# Side-chain changes in an antibody Fv against a Rieske (2Fe-2S) protein

The target is a Rieske (2Fe-2S) protein from Actinomadura.

Target sequence: MTRLEGIRERLSEDPVVRVETAHGPYVVRLVGGRPVVHHALCPHRGGPLEDAYQVGGLLICAWHRSTFRARDGRTVHGPACSGLPVVPARFDGPDLVVDWPEEPSDATGA

Starting Fv, numbered sequentially along each chain: VH: QVQLVQSGAEVKKPGASVKVSCKAFGYTFTKHVIHWVRQAPGQGLEWVGWIFPELGITRYAQKFQGRVTMTRDTSISTAYMELSRLRSDDTAVYYCARLADITRGYLDSWGQGTMVTVSS VL: DIQMTQSPSSVSASVGDRVTIACQASQYLFNLVNWYQQRPGKAPQLLIYKAKKLQSGVPSRFSGSGSGTDFTLTINSLQPEDFATYYCQQYIGDVATFGGGTKLEIK

Modelled complex:
């Protein structure tokens, strides 16, 4: 689990917030008033999703219009073939607690 | 300069349909949602729905489901709203308005309005 | 659905007065509230977005405040051209919900 400090206040300034994490770049955005944490880069060709269109519960990449369901990242319309990674998160006071999947093992002895 | 220019006033009988146009100038038409908002005489603003021109995706207020259709023609940067089975209480000025930024939710440019009068 | 309760429904004030208009939401909106001015016979115009930010060309006598559920529009030093109806609006569920409006009349 990771704690992103002060996210509630940042979301009060802008409903779309880019964050750098140990798991790479992510975006926190409001979808129906709830926080959603997703990967910052479109799986097609890395388009920045803080700039994505958010329409009717969809996220539409501004570069090539890959379209994802905002709540869970499922691909609705290509060209992206894979879904957008979405990570469970909840507010804890002023902060956002993000529940990352299993941490990758460090490579040792390589 | 961003500008939305709407079609002229319409007078219709109950049961008819009306189609209002909204032509966009001064920006990339496909990149901004167009909202439709109406105002009955002496009343407040009532949201009808929106269309995203890039994909033709629409959302309508529940009150208008089954009676409203929003379309667009991207080759001429024009959005349309068609309202069918008109009733006298559909008499209103109908506005189109551009969403400034899809992520920010404010309507920064409005058309001049189209008066639709429904009378027998 | 989100309800936007706007008060008062009308207000009379004199030139130079300070006027405050309130808008209350039925759920938490963060800063996702906008304000529009509609002069008689004209289309609405964006006045304030993100609760507090003035649209380009809007006089500094207008200000917005609030977050969450309670929002206000303030006009400092009211001018004759401020005679209009004012609407708050939210956009959190991909729908535009307007308050009922506040008609500002000059005494």
């Amino acid at each position: 689990m990771t704690r992103l400090e002060g996210i509630r206040e940042r979301l009060s300034e802008d409903p779309v917030v880019r964050v750098e994490t140990a798991h790479g770049p992510y975006v926190v955005r409001l979808v129906g008033g709830r926080p959603v944490v997703h990967h910052a880069l479109c799986p097609h060709r890395g388009g920045p999703l803080e700039d994505a269109y958010q329409v009717g519960g969809l996220l539409i990449c501004a570069w090539h219009r890959s379209t994802f369901r905002a709540r869970d990242g499922r691909t609705v319309h290509g060209p992206a073939c894979s879904g957008l990674p979405v990570v469970p998160a909840r507010f804890d006071g002023p902060d956002l607690v993000v529940d990352w999947p299993e941490e990758p093992s460090d490579a040792t002895g390589a | 300069q961003v500008q939305l220019v709407q079609s002229g006033a319409e007078v219709k009988k109950p049961g008819a349909s009306v189609k209002v146009s909204c032509k966009a100038f001064g920006y990339t038409f496909t990149k901004h949602v167009i909202h439709w908002v109406r105002q009955a005489p002496g009343q407040g603003l009532e949201w009808v729905g929106w269309i995203f021109p890039e994909l033709g995706i629409t959302r309508y207020a529940q009150k208008f489901q089954g009676r409203v259709t929003m379309t667009r023609d991207t080759s001429i940067s024009t959005a349309y709203m068609e309202l069918s089975r008109l009733r006298s209480d559909d008499t209103a000025v109908y506005y189109c308005a551009r969403l400034a930024d899809i992520t920010r939710g404010y309507l920064d440019s409005w058309g001049q309005g189209t008066m639709v009068t429904v009378s027998s | 659905d989100i309800q936007m309760t706007q008060s008062p429904s009308s207000v009379s004030a004199s030139v130079g007065d300070r006027v405050t208009i309130a808008c209350q939401a039925s759920q938490y909106l963060f800063n996702l509230v906008n304000w529009y001015q509609q002069r008689p016979g004209k289309a609405p115009q964006l006045l304030i977005y993100k609760a507090k930010k003035l649209q380009s060309g809007v006089p500094s006598r207008f200000s917005g405040s609030g977050s969450g559920t309670d929002f206000t529009l303030t006009i400092n030093s009211l001018q004759p051209e401020d005679f209009a109806t004012y609407y708050c609006q939210q956009y959190i569920g991909d729908v535009a919900t307007f308050g009922g409006g506040t008609k500002l009349e000059i005494k």

All structures and shifts in binding described here come from computation, not from measurement.

## CDR-H3 and CDR-L3

Round 1 makes the heavy-chain change I102→T in CDR-H3, where isoleucine rests on the target strand Y53, Q54 and V55. In the model, I102→T renders the binder stickier, and this variant becomes the working design. Threonine only grazes Y53 and Q54, and light-chain D94 loses a hydrogen bond to the target's G57 backbone. These contacts do not explain the gain.

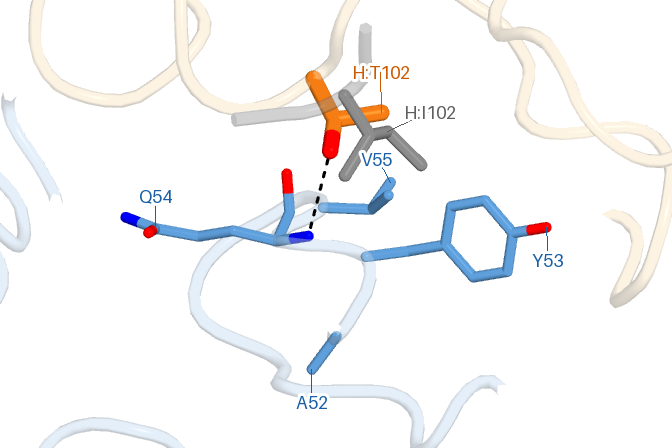
Heavy-chain I102→T beside target A52, Y53, Q54 and V55, with the old side chain gray, the new one orange and target residues blue. Throughout, dashed lines are the polar contacts of just the one model drawn; the discussion ignores those that don't recur across predictions.

Round 2 tests light-chain I92→V in CDR-L3, where isoleucine lies against the target loop residues G32 and G33. With valine in place, predicted binding is about the same, and isoleucine stays. Valine reaches only G32, suggesting that the G33 contact adds little.

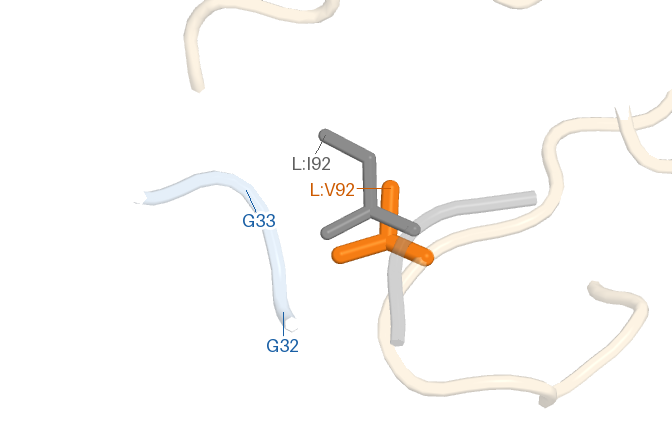
Light-chain I92→V beside target G32 and G33.

Round 3 introduces heavy-chain T103→E at a CDR-H3 threonine touching target Q54. The target is predicted to be engaged as well as by the working design, which is retained. Glutamate meets target V16 and forms a salt bridge with R29, whose benefit may be offset by the cost of desolvating the charges.

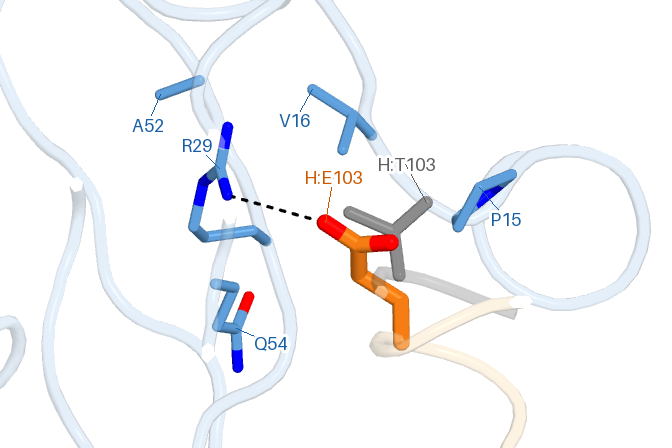
Heavy-chain T103→E near target V16, R29 and Q54.

## CDR-L1 and the target helix

Round 4 makes light-chain N31→S. The asparagine contacts S12 in the target helix and hydrogen-bonds to its backbone. It would seem that N31→S leaves predicted affinity far higher, and the change is carried forward. Serine keeps the hydrogen bond, while heavy-chain T103 and R104 gain contact with target P15. The shorter side chain may let the Fv settle closer.

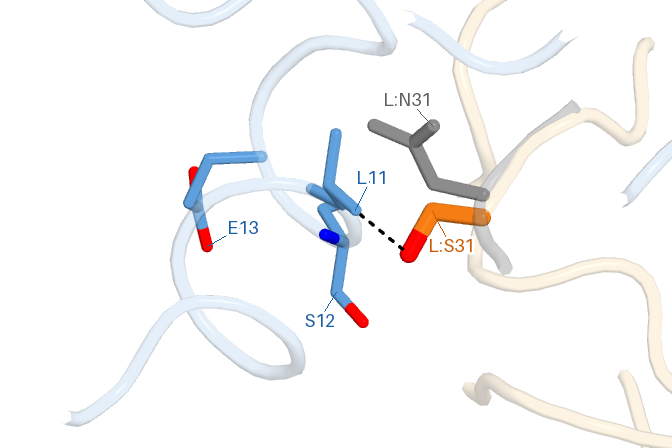
Light-chain N31→S beside target L11, S12 and E13.

Round 5 tests light-chain F30→V, replacing a ring that spans target R8, L11, S12, L30 and F91. When it is introduced into the working design, modelled binding is greatly weakened, so phenylalanine stays. Valine reaches only L30; light-chain S31 also loses its hydrogen bond, and light-chain L32 leaves target P15. The ring probably anchors CDR-L1 on this largely nonpolar patch.

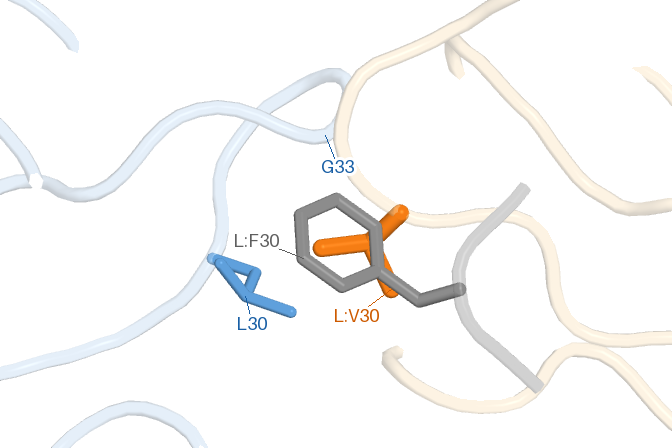
Light-chain F30→V near target L30 and G33, with the old binder superimposed on the new pose.

## The third CDR of each chain

Round 6 makes heavy-chain T102→L. In the working design, threonine now contacts target Y53, Q54 and V55 and hydrogen-bonds to the Q54 backbone. T102→L is computed to render the binder less sticky and is set aside. Leucine retains only Y53, and its lack of a hydroxyl to bond with the strand plausibly accounts for the decline.

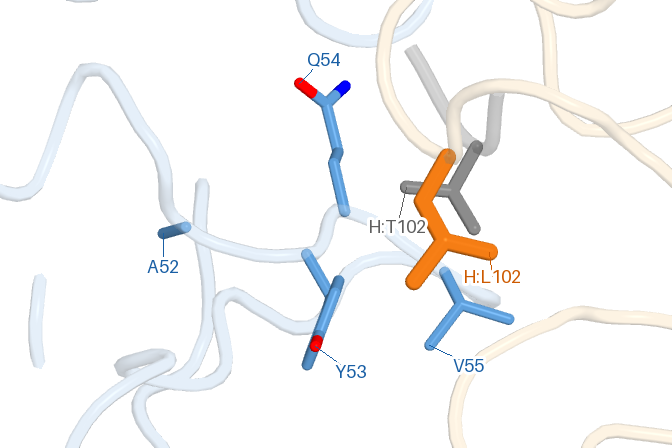
Heavy-chain T102→L beside target Y53, Q54 and V55.

Round 7 tests light-chain I92→Y at the isoleucine covering target G32 and G33. With tyrosine in place, predicted binding is far weaker, and the change is dropped. Tyrosine keeps both contacts and adds a hydrogen bond to the G32 backbone, while heavy-chain T103 leaves target P15. The contacts hardly explain so large a loss, though the ring may be too bulky here.

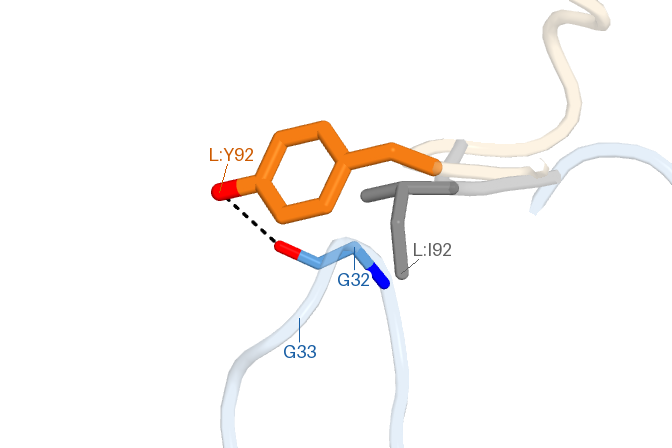
Light-chain I92→Y beside target G32 and G33.

## CDR-L1 and target P15

Round 8 introduces light-chain L32→D, where leucine sits against the target loop residue P15. In the prediction, the target is engaged worse than by the working design, so leucine stays. Aspartate merely brushes target L30, and heavy-chain R104 trades its salt bridge with target D14 for hydrogen bonds to the L11 and D14 backbones. A carboxylate probably suits the nonpolar proline ring poorly.

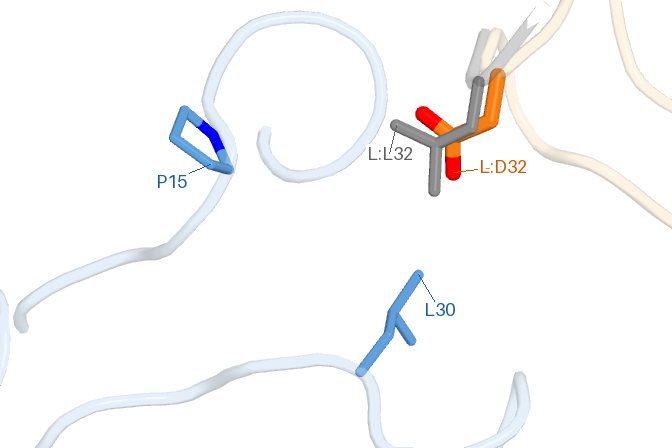
Light-chain L32→D near target P15 and L30.

Round 9 replaces the same leucine on target P15 through light-chain L32→E. This appears to leave computed affinity lower, and it is not adopted. Glutamate scarcely reaches P15, and heavy-chain T103 loses target P15 and V16. Extra length does not seem to compensate for the charge.

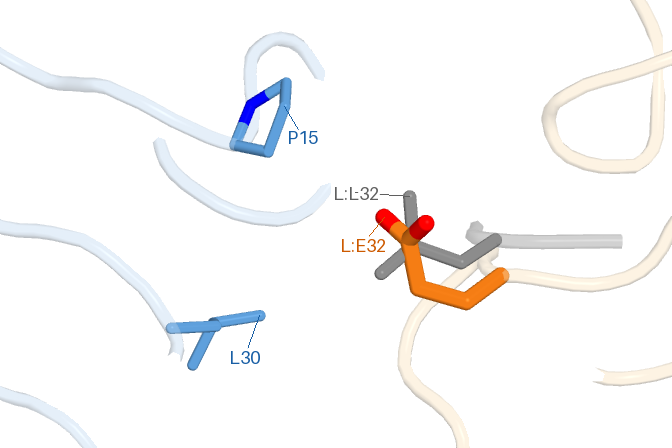
Light-chain L32→E near target P15 and L30.

## The heavy-chain loops and the target strands

Round 10 makes heavy-chain R59→S in CDR-H2, where arginine has no persistent target contact. When serine is introduced, predicted binding is essentially unchanged, and arginine remains. Serine finds no lasting partner either, consistent with a peripheral position.

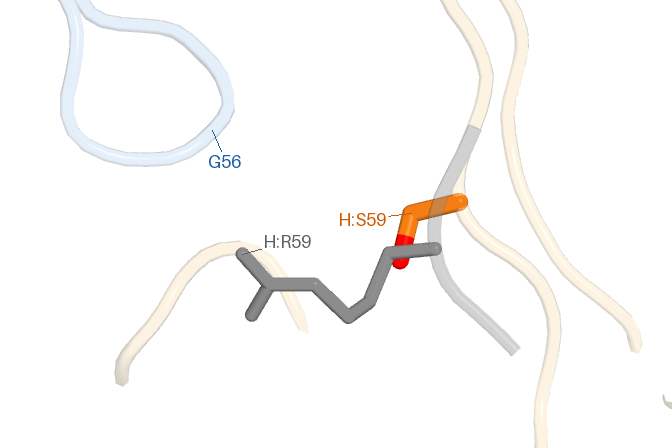
Heavy-chain R59→S near target G56.

Round 11 tests heavy-chain V33→L in CDR-H1, where valine skims target V55. In the model, the binder is no more or less sticky, and valine stays. Leucine touches V55 just as lightly, so its extra carbon apparently buries little.

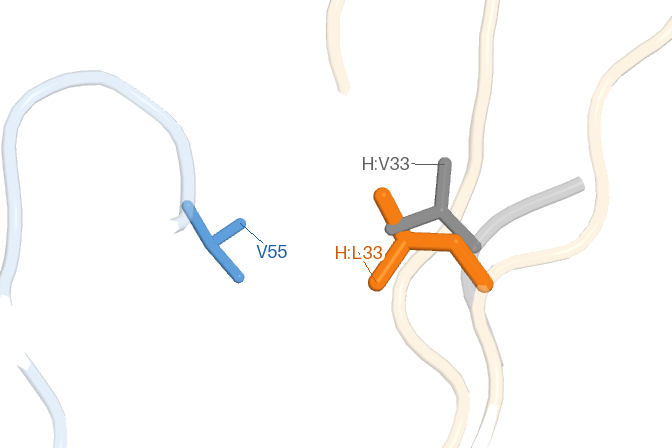
Heavy-chain V33→L beside target V55.

Round 12 introduces heavy-chain E54→M in CDR-H2, where glutamate forms a salt bridge with target R65. With methionine in place, predicted binding is stronger, and the change joins the working design. Methionine lies against target Y53 and R65, and heavy-chain K31 gains contact with Y53. Flexible nonpolar packing may be worth more here than an ion pair that competes with water.

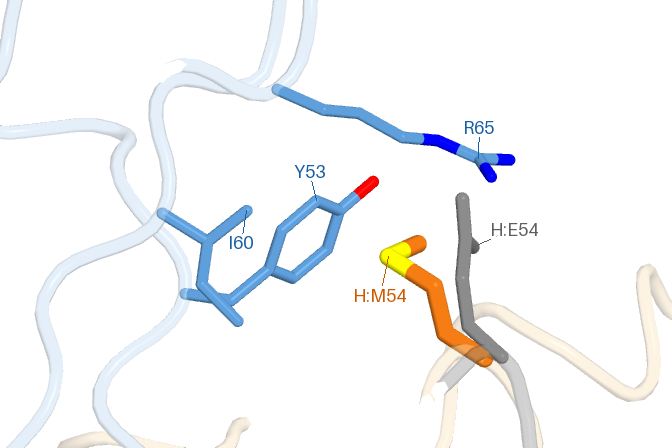
Heavy-chain E54→M among target Y53, I60 and R65.

Round 13 applies heavy-chain T102→L to this updated design, whose threonine touches target Q54 and V55 and bonds to the Q54 backbone. The target is predicted to be engaged far worse, and threonine is kept. Leucine again contacts only Y53, while heavy-chain K31, V33 and T103 lose target Y53, V55 and P15, respectively. The small hydroxyl-bearing residue may help seat the surrounding loops.

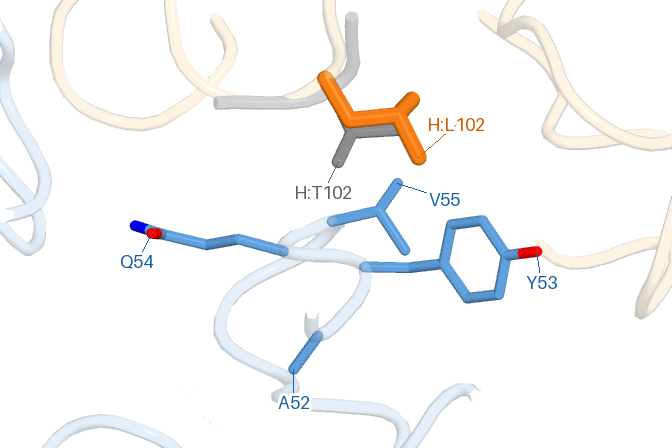
Heavy-chain T102→L beside target A52, Y53, Q54 and V55.

Round 14 tests heavy-chain M54→F at the methionine resting on target Y53 and R65. It would seem that M54→F leaves modelled affinity lower, so methionine stays. The ring keeps R65 but exchanges Y53 for target I60, suggesting that shape and flexibility matter alongside hydrophobicity.

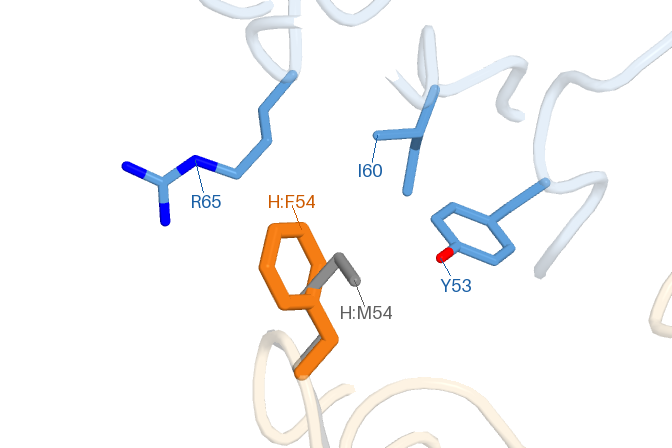
Heavy-chain M54→F among target Y53, I60 and R65.

## CDR-L1, CDR-H3 and CDR-L3

Round 15 makes light-chain L32→F at the leucine touching target P15. When phenylalanine is introduced, computed binding is essentially unchanged, and leucine remains. The ring preserves the P15 contact, although light-chain K50 loses a salt bridge with target D14. Either nonpolar side chain seems able to cover the proline.

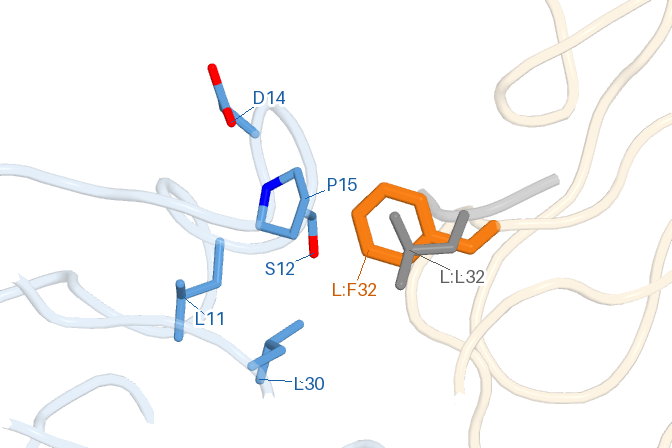
Light-chain L32→F near target L11, S12, D14, P15 and L30.

Round 16 tests heavy-chain D101→E in CDR-H3, where aspartate makes no sustained target contact. D101→E is predicted to render the binder less sticky and is set aside. Glutamate also stays clear of the target, but the hydrogen bond to the target's Q54 backbone passes from heavy-chain T102 to T103. The effect is probably indirect, through the shape of the loop.

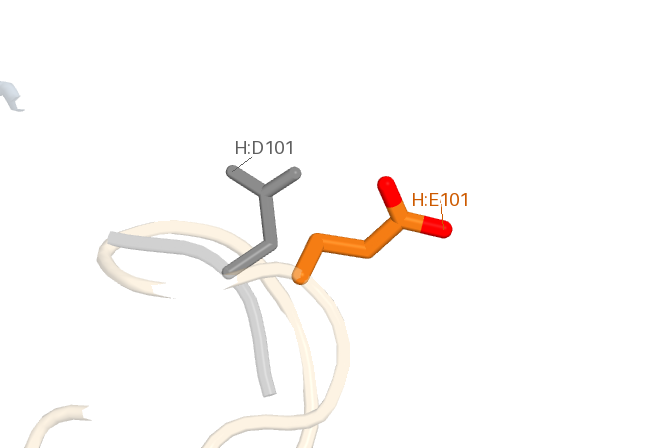
Heavy-chain D101→E, with no target residue near enough to be drawn.

Round 17 introduces light-chain D94→S in CDR-L3, where aspartate hydrogen-bonds to the target's G56 backbone. With serine in place, predicted binding is about the same as for the working design, and aspartate stays. Serine also bonds to G56, so the negative charge appears dispensable.

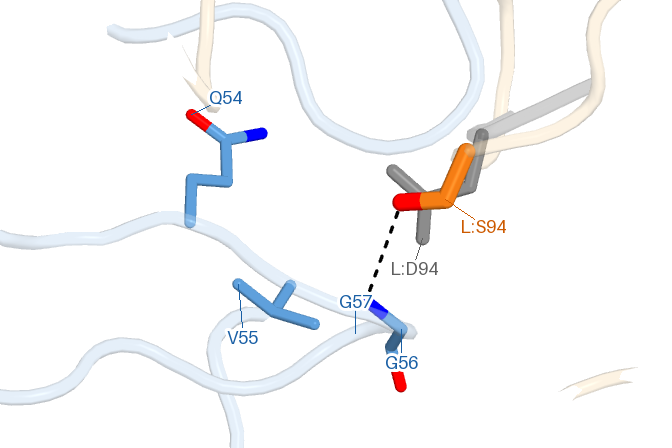
Light-chain D94→S beside target Q54, V55, G56 and G57.

## The whole interface

The best design carries heavy-chain I102→T and E54→M with light-chain N31→S. It is predicted to bind far better than the starting Fv, and its interface is modelled with confidence.

Final Fv: VH: QVQLVQSGAEVKKPGASVKVSCKAFGYTFTKHVIHWVRQAPGQGLEWVGWIFPMLGITRYAQKFQGRVTMTRDTSISTAYMELSRLRSDDTAVYYCARLADTTRGYLDSWGQGTMVTVSS VL: DIQMTQSPSSVSASVGDRVTIACQASQYLFSLVNWYQQRPGKAPQLLIYKAKKLQSGVPSRFSGSGSGTDFTLTINSLQPEDFATYYCQQYIGDVATFGGGTKLEIK

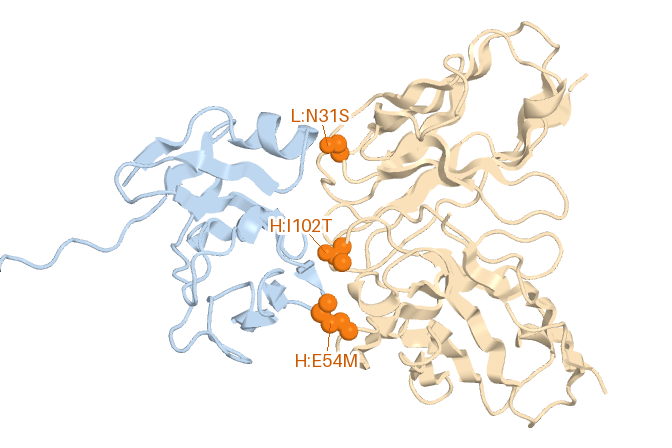
The final complex, with the target pale blue, the binder pale orange and the side chains that differ from the start as orange spheres.

On the light-chain side, the predictions favor a large aromatic residue at position 30, against target L11, L30 and F91. They also favor a small hydrogen-bonding residue at position 31 for the target's S12 backbone, and leucine or phenylalanine at position 32 over target P15. Position 92 accepts isoleucine or valine, and position 94 aspartate or serine.

On the heavy-chain side, they favor threonine at position 102, bonded to the target's Q54 backbone, with aspartate kept at position 101. Methionine suits position 54, against target Y53 and R65. Heavy-chain W50, F52 and L55 together cover target Y53, V55, G56 and I60, although no round tests them.

The predictions disfavor valine at light-chain 30, acidic residues at light-chain 32 and tyrosine at light-chain 92, as well as large aliphatic residues at heavy-chain 102 and phenylalanine in place of heavy-chain M54. Overall, they favor side chains sized to the local surface, and an added salt bridge or hydrogen bond does not by itself ensure better predicted binding.